Tuning a nanobody against a RelE/StbE family toxin

The target is an addiction module toxin of the RelE/StbE family from Gammaproteobacteria incertae sedis, and the sequence used may be just one domain of it. Its binding site poses a mixed chemical problem. Arginines, lysines and glutamates lie among hydrophobic side chains, spread over loops, strands and helices. A binder has to cover the greasy parts while leaving charged groups and exposed backbone either in water or paired with a suitable partner.

Target sequence: MAWKIKFSARLKKDFRRIGAQQLLKIKAYLEKVKALDNPRKLGKPLKSRFKGLWRYRVGDYRLVCEIQDQDLIVLVVRVASRKEVYNR

Starting nanobody (VHH) sequence: QVQLQESGGGLVQAGGSLRLSCAASGTISGFYLMGWYRQAPGKQREWVAGIFTTGRLNYADFVKGRFTISRDNAKNTVFLQMNSLKPEDTAVYYCNREAVFSNPDSGPWGKGTQVTVSS

The predicted pose of the binder on its target:
Amino acid sequence: MAWKIKFSARLKKDFRRIGAQQLLKIKAYLEKVKALDNPRKLGKPLKSRFKGLWRYRVGDYRLVCEIQDQDLIVLVVRVASRKEVYNR
Amino acid sequence: QVQLQESGGGLVQAGGSLRLSCAASGTISGFYLMGWYRQAPGKQREWVAGIFTTGRLNYADFVKGRFTISRDNAKNTVFLQMNSLKPEDTAVYYCNREAVFSNPDSGPWGKGTQVTVSS
């Protein structure tokens, strides 16, 4: 069984502000995720009101995903830089 | 900027039902969680239920199937159907739109809608 990586259409504007080098790192990371038999072997679950979403860390970016097990899809729904993440 | 207005609260007896509405106006973009929160006097605001842009639903554990969140995209409105109400559900209920990793306390909060459940 093969996992597919899909990007939400809502990400097009987010990708415009990400530099080409960082985008290559994100894509390379997602190829590693795609190759796993279980995409949850990397990353961590979100909790509380965001439970059911999954997060990957790639350099200064966080990739928020919905993992759709029935269709074998990892849907990337948000790409956020560390500066955009509330942690204080 | 999104503006949110809650309605549908009231006084009901225990075991009763209410349907709350959250009308949203303004520009909505990106991926977000539209959620319901509640606050009883002297307590912290707590999350109740939410619906993501993708349609995924989340509920706090205390809901235990009693509440159902839904959305009417044509009217840009989110609903909270509240069944089997208990006195412990008495609170002001707020809706909020929240981006993942944002600070929910920093967002604008409206007046909310009062729900009072008598025994």

Every structure and outcome here is computed, so a mutant's rank reflects a prediction about its interface and no laboratory measurement. Residues are numbered sequentially along each chain, without an antibody numbering scheme. Each mutant is made from, and compared with, the best design so far, called the parent.

In the starting model, the nanobody's CDR1, CDR2, CDR3 and framework all meet a target loop that includes R49, F50, K51, G52 and L53. CDR2 also reaches the target's E66, while CDR3 extends across V64 and R78 toward V85 and Y86.

1. L33I, in CDR1, ranks better than the starting design. Leucine packs against the target's R49 and F50, whereas isoleucine keeps only F50. Elsewhere, the nanobody's W47 picks up target S48 and its R56 forms a hydrogen bond to the backbone of target K51, while T53, E98 and F101 lose some packing. Isoleucine is just as hydrophobic but branches closer to the backbone, which may let the surrounding residues settle more comfortably on the target loop. This mutant becomes the parent.

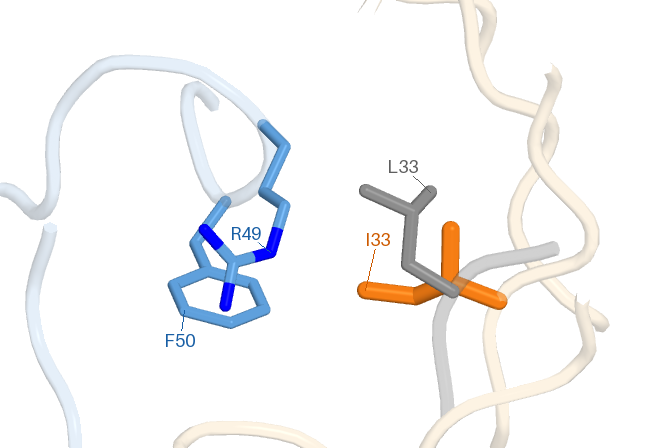
L33I beside target R49 and F50, with the old side chain in gray, the new one in orange and target residues in blue. Only one of the repeated predictions is pictured each time, with dashes for its possible hydrogen bonds; the text counts only contacts that most of the models share.

2. P104G, in CDR3, ranks worse. The parent's proline rests against the target's R49 and Y86, and glycine makes no lasting contact. Nearby, the nanobody's V100 loses target V64 and its N103 loses target Y86. Proline supplies both a nonpolar ring and a restrained backbone, so removing it plausibly loosens this stretch of the loop. P104 stays.

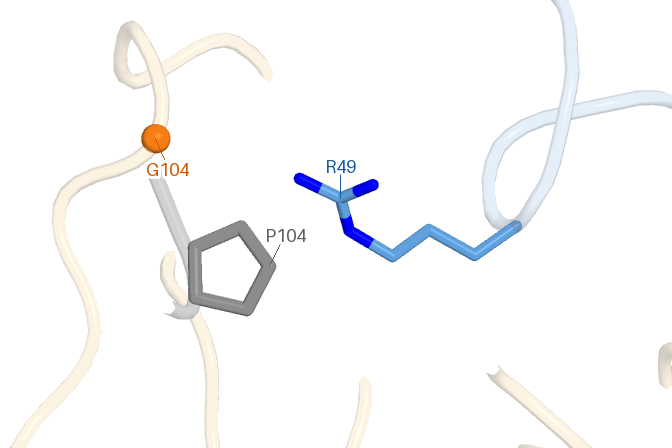
P104G near target R49, with the old binder laid onto the new pose.

3. With N103Y, also in CDR3, the design ranks far worse. Asparagine packs against the target's Y86. Tyrosine does too, and adds a hydrogen bond to that residue's backbone, but the neighboring P104 loses Y86 and the nanobody's W47 loses target S48. The large ring may be accommodated at its neighbors' expense, although these shifts hardly explain so large a drop. The change is discarded.

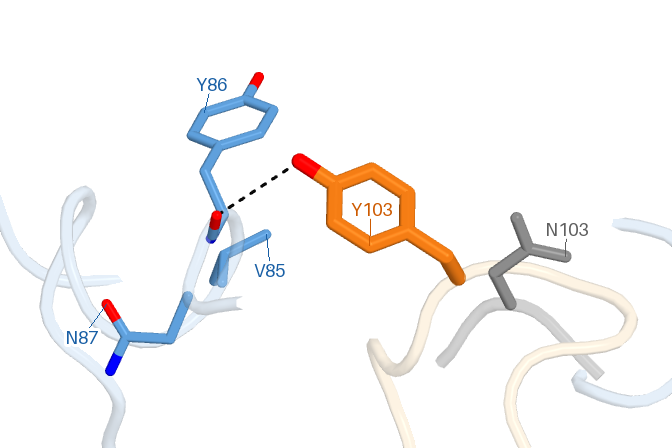
N103Y beside target V85, Y86 and N87, with the old binder laid onto the new pose.

4. The CDR1 change F31V ranks worse than the parent. Phenylalanine lies on a hydrophobic patch formed by the target's L53 and V77, while valine has no consistent contact with the target. The hydrogen bond from the nanobody's R56 to the target K51 backbone also disappears. Valine has suitable chemistry for such a patch but seems too short to reach it, so F31 is kept.

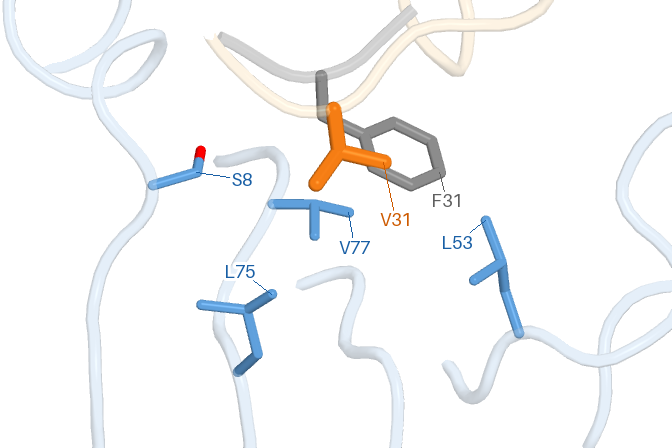
F31V with target S8, L53, L75 and V77.

5. T54N, in CDR2, also ranks worse. Threonine both donates a hydrogen bond to the target's E66 and packs against it. Asparagine retains the bond but loses the packing, and smaller contacts are traded elsewhere. A compact side chain with a hydroxyl and a methyl group may fit this glutamate more closely than an amide does. The parent is unchanged.

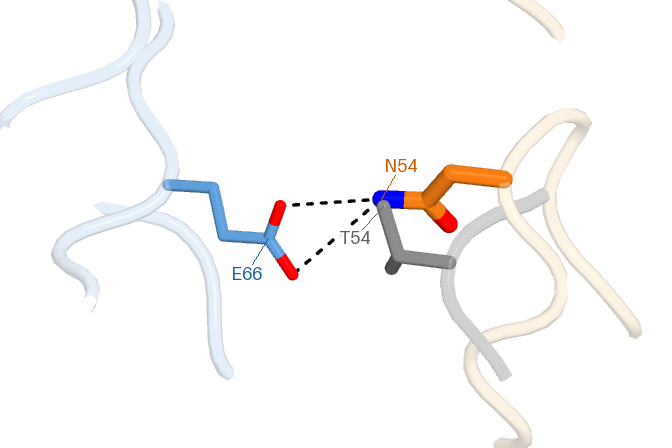
T54N next to target E66.

6. The mutant P104T ranks worse. Threonine fails to replace proline's packing on the target's R49 and Y86, and the nanobody's V100 again loses target V64. A new salt bridge between the nanobody's D61 and target K51 does not make up the difference. Since glycine and threonine both give up the same contacts, the ring or the backbone shape it imposes is probably what counts. Proline remains.

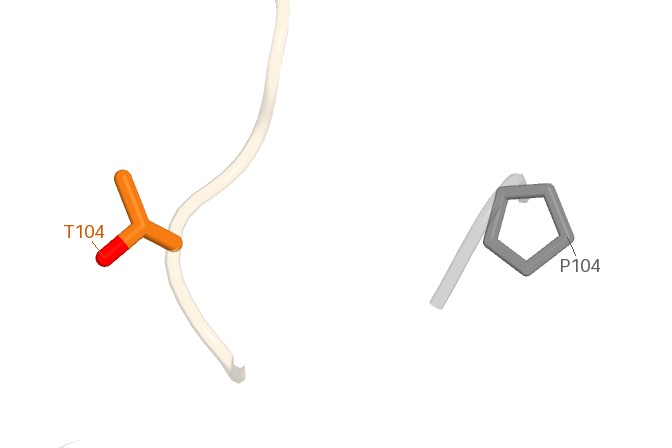
P104T, with the old binder laid onto the new pose and no target residue close enough to be drawn.

7. T54H ranks below the parent as well. Histidine preserves both the hydrogen bond and the packing with the target's E66, and the nanobody's R56 gains a salt bridge to that same glutamate, though W47 loses target S48. The contacts give no clear reason for the worse rank. An imidazole may simply be an awkward size for this spot, and the change is dropped.

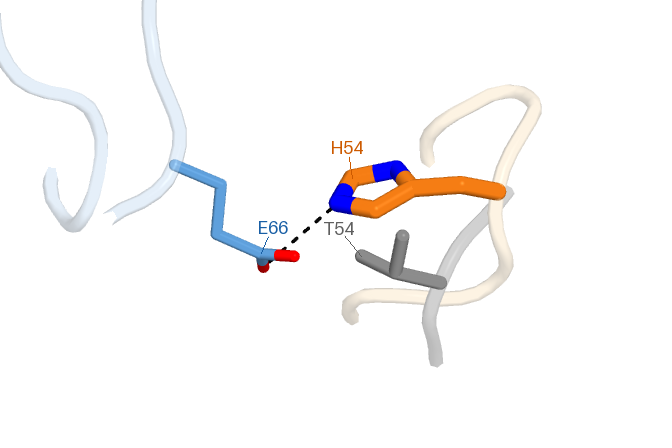
T54H next to target E66.

8. N58R, in CDR2, ranks far worse. In the parent, asparagine forms hydrogen bonds to the backbone of the target's R49 and K51 and packs against K51. With arginine, the prediction no longer settles on a reliable binding arrangement, so the new contacts cannot be interpreted. A likely explanation is that a short neutral amide matches this backbone, whereas a long cation overshoots it and brings positive charge to an already basic loop. N58 is retained.

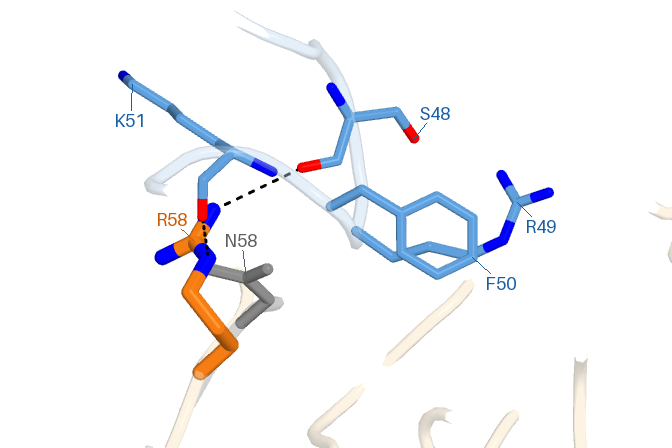
N58R with target S48, R49, F50 and K51.

9. Changing CDR2 by F52R gives a worse rank. Phenylalanine packs against the target's F50 and L53. Arginine keeps L53 and gains a hydrogen bond to the K51 backbone and a salt bridge to E66, but gives up F50. Around it, the nanobody's N58 loses its bond to the target R49 backbone, T54 loses its packing on target E66, and R97 comes close to the like-charged target R10. The new polar contacts apparently do not repay the lost ring and the disturbed neighbors, and the parent stands.

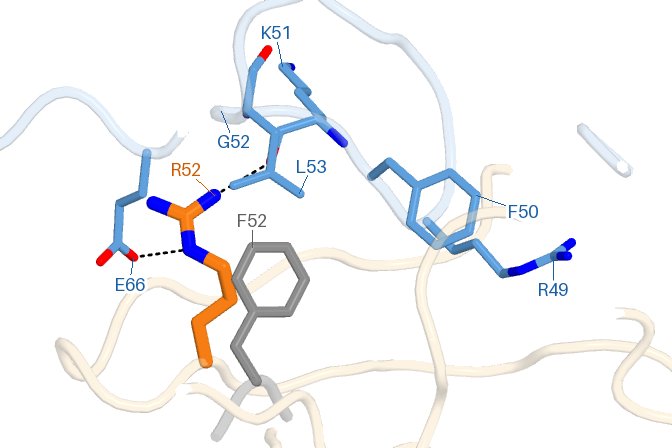
F52R among target R49, F50, K51, G52, L53 and E66.

10. N103D ranks worse. Aspartate is nearly the same shape as asparagine and still packs against the target's Y86, with no contact changing elsewhere. The contacts therefore do not explain the outcome. Partly shielding a charge from water without giving it a partner could carry a cost, but that is conjecture. Asparagine stays.

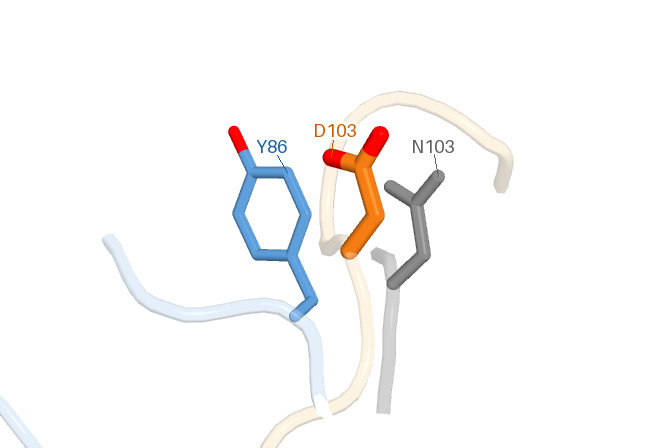
N103D beside target Y86.

11. A worse rank also follows N103H. Histidine maintains the packing on the target's Y86, and the nanobody's F101 gains target R62, while W47 loses target S48 and R56 loses its bond to the target K51 backbone. Touching Y86 is evidently not all this position requires, and the ring may subtly alter how the nanobody sits. This change is not carried forward.

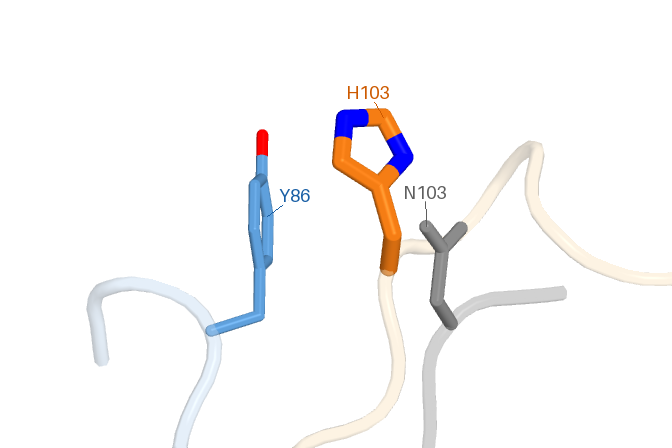
N103H beside target Y86.

12. F52L ranks worse than the parent. Leucine touches the same target residues as phenylalanine, F50 and L53, and the nanobody's I33 and T53 even gain packing on target R49 and R10, respectively. Contacts alone do not account for the drop. Taken with the arginine mutant, it suggests that a broad, flat aromatic ring covers this hydrophobic surface particularly well. F52 is kept.

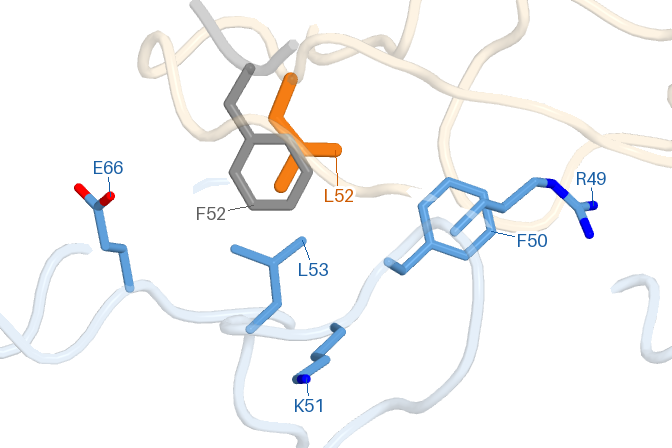
F52L among target R49, F50, K51, L53 and E66.

13. N103Q, which lengthens the amide side chain by a methylene group, ranks worse. Packing on the target's Y86 survives. Elsewhere, the gains include a hydrogen bond from the nanobody's Y37 to target R49, while W47 loses target S48 and R56 loses the target K51 backbone. No single contact stands out as the cause, but keeping the amide is not enough, which hints that length matters too. The parent keeps N103.

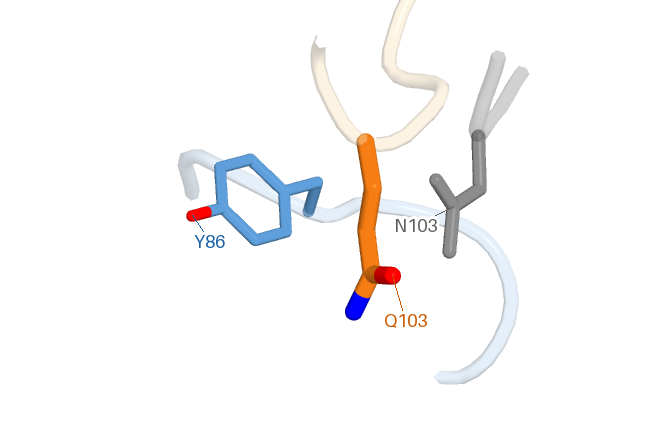
N103Q beside target Y86.

14. With N103I, the design ranks far worse. Isoleucine leaves the target's Y86 and packs against K83 and E84 instead, and the backbone-to-backbone hydrogen bond between the nanobody's F101 and target Y86 is lost. A branched, hydrophobic residue seems to shift how CDR3 meets this end of the target, trading an aromatic partner for charged ones that suit it poorly. The change is rejected.

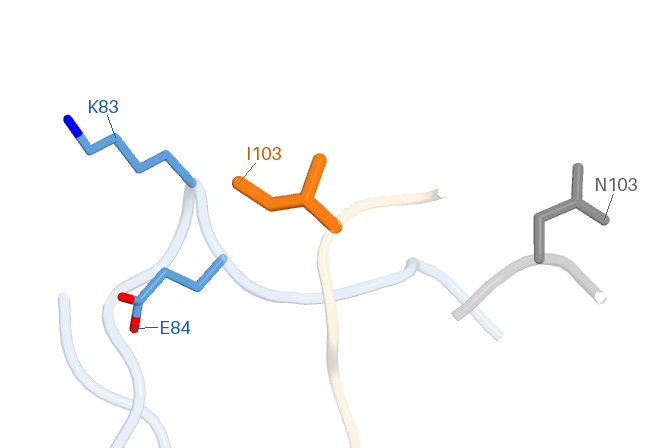
N103I near target K83 and E84, with the old binder laid onto the new pose.

15. N103T ranks worse. Where asparagine packs against the target's Y86, threonine only grazes Y86 and R88. The backbone bond from the nanobody's F101 to target Y86 again disappears, and a new salt bridge from R56 to target E66 does not rescue the design. Threonine and isoleucine both branch next to the backbone and both lose that bond, so such branching may disfavor the loop shape it needs. Asparagine is retained.

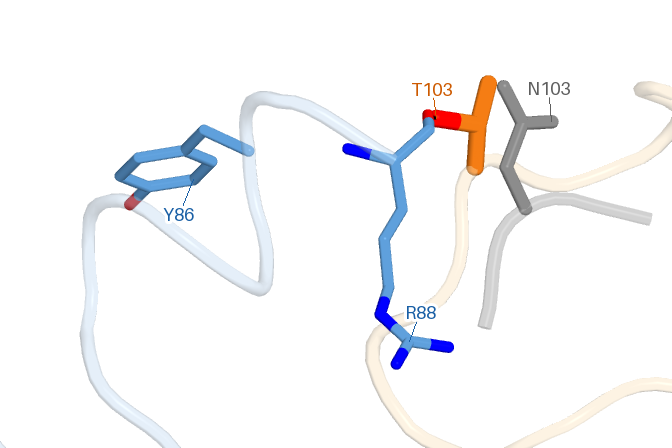
N103T near target Y86 and R88.

16. The CDR2 mutant T54Y ranks far worse. Tyrosine packs against the target's L53 and E66 but loses threonine's hydrogen bond to E66. Its hydroxyl, at the far end of a ring, is probably carried too far out to serve the carboxylate. Asparagine and histidine keep the bond and suffer less, which supports the idea that both a donor and a compact shape matter here. T54 stays.

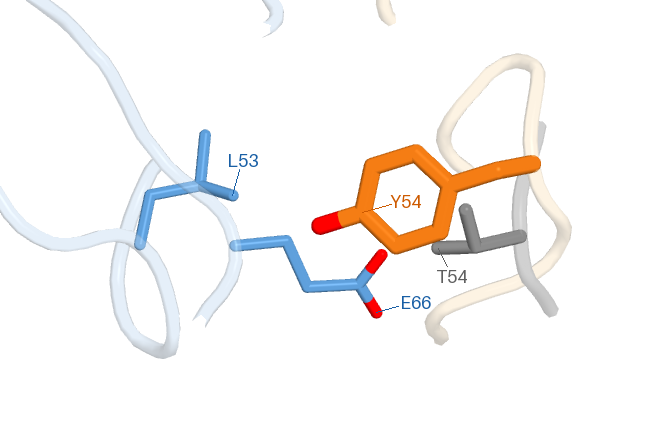
T54Y with target L53 and E66.

17. F101G, in CDR3, ranks better. Phenylalanine packs against the target's L46, V64 and V85 and makes a backbone hydrogen bond with Y86. Glycine only brushes E84, V85 and Y86, while the nanobody's E98 regains packing on target F50. An improvement is hard to read from these contacts, since so much hydrophobic packing is given up. Perhaps the ring crowds the loop, or glycine permits a more favorable backbone shape. This mutant, carrying I33 and G101, becomes the parent.

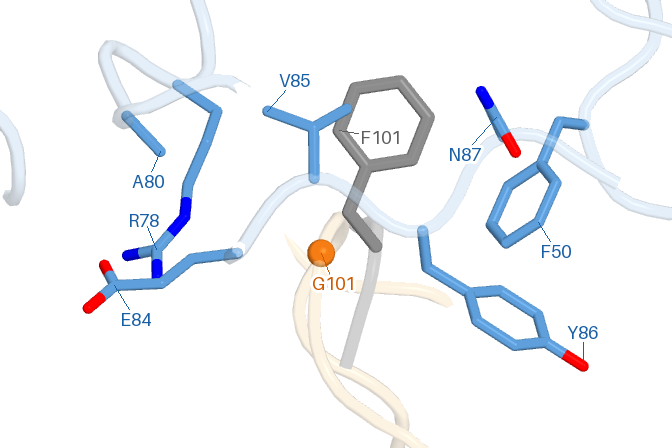
F101G with target F50, R78, A80, E84, V85, Y86 and N87.

18. L57I, in CDR2, ranks better than this new parent. Neither leucine nor isoleucine makes a persistent contact with the target, so direct interactions offer no explanation. The position lies between the nanobody's R56 and N58, which both touch the target loop. Isoleucine favors an extended backbone and may help hold those neighbors in place. The change is kept.

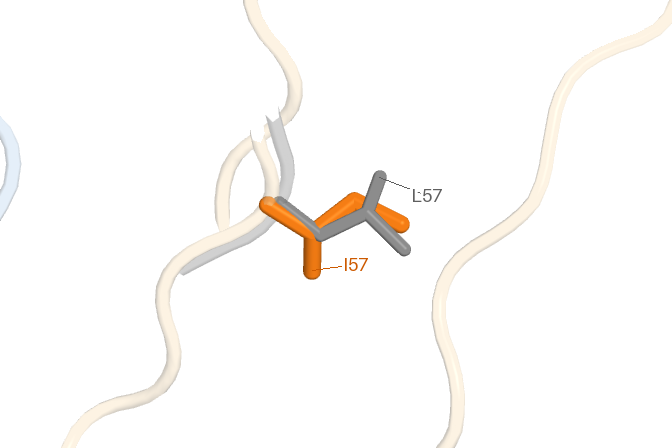
L57I, with no target residue close enough to be drawn.

The best design overall combines L33I, F101G and L57I. It ranks far better than the starting nanobody, and its interface is predicted with confidence. In its model, the nanobody's G101 makes the backbone hydrogen bond with target Y86, showing that this link does not require the phenylalanine ring.

Final nanobody sequence: QVQLQESGGGLVQAGGSLRLSCAASGTISGFYIMGWYRQAPGKQREWVAGIFTTGRINYADFVKGRFTISRDNAKNTVFLQMNSLKPEDTAVYYCNREAVGSNPDSGPWGKGTQVTVSS

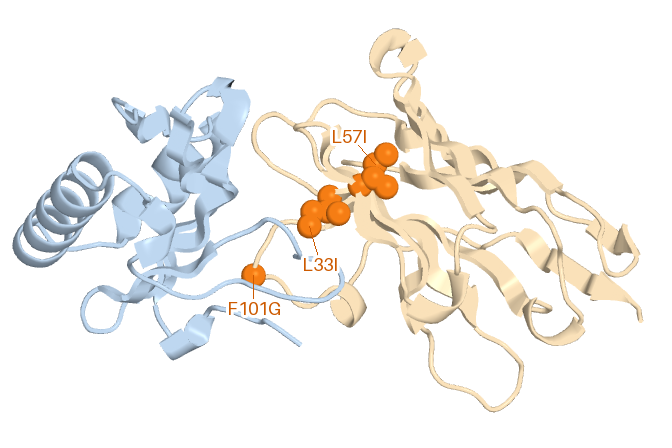
The whole final complex, with the target in pale blue, the nanobody in pale orange and the side chains that differ from the start as orange spheres.

For this target, the predictions favor hydrophobic cover over F50, L53 and V77, supplied by phenylalanines at nanobody positions 31 and 52 and isoleucine at 33. They favor short, neutral polar residues at the edges: N58 for the backbone of target R49 and K51, and T54 for target E66. The nanobody's W47, E98 and V100 were never varied, but in the final model W47 lies against target S48 and R49, E98 forms a salt bridge with R49, and V100 packs on F50, L53 and V64 while bonding to the R78 backbone. Near target Y86, the preferred CDR3 has glycine at 101, asparagine at 103 and proline at 104. Just off the interface, isoleucine is favored over leucine at 57.

The predictions argue against smaller aliphatic residues at nanobody positions 31 and 52, arginine at 52 or 58, larger side chains at 54, and loss of the proline at 104. Every replacement tried at 103 ranks worse, tyrosine and isoleucine most of all. An added hydrogen bond or salt bridge is no guarantee of a better rank here, and the predictions appear to reward side chains of the right size and shape for each position.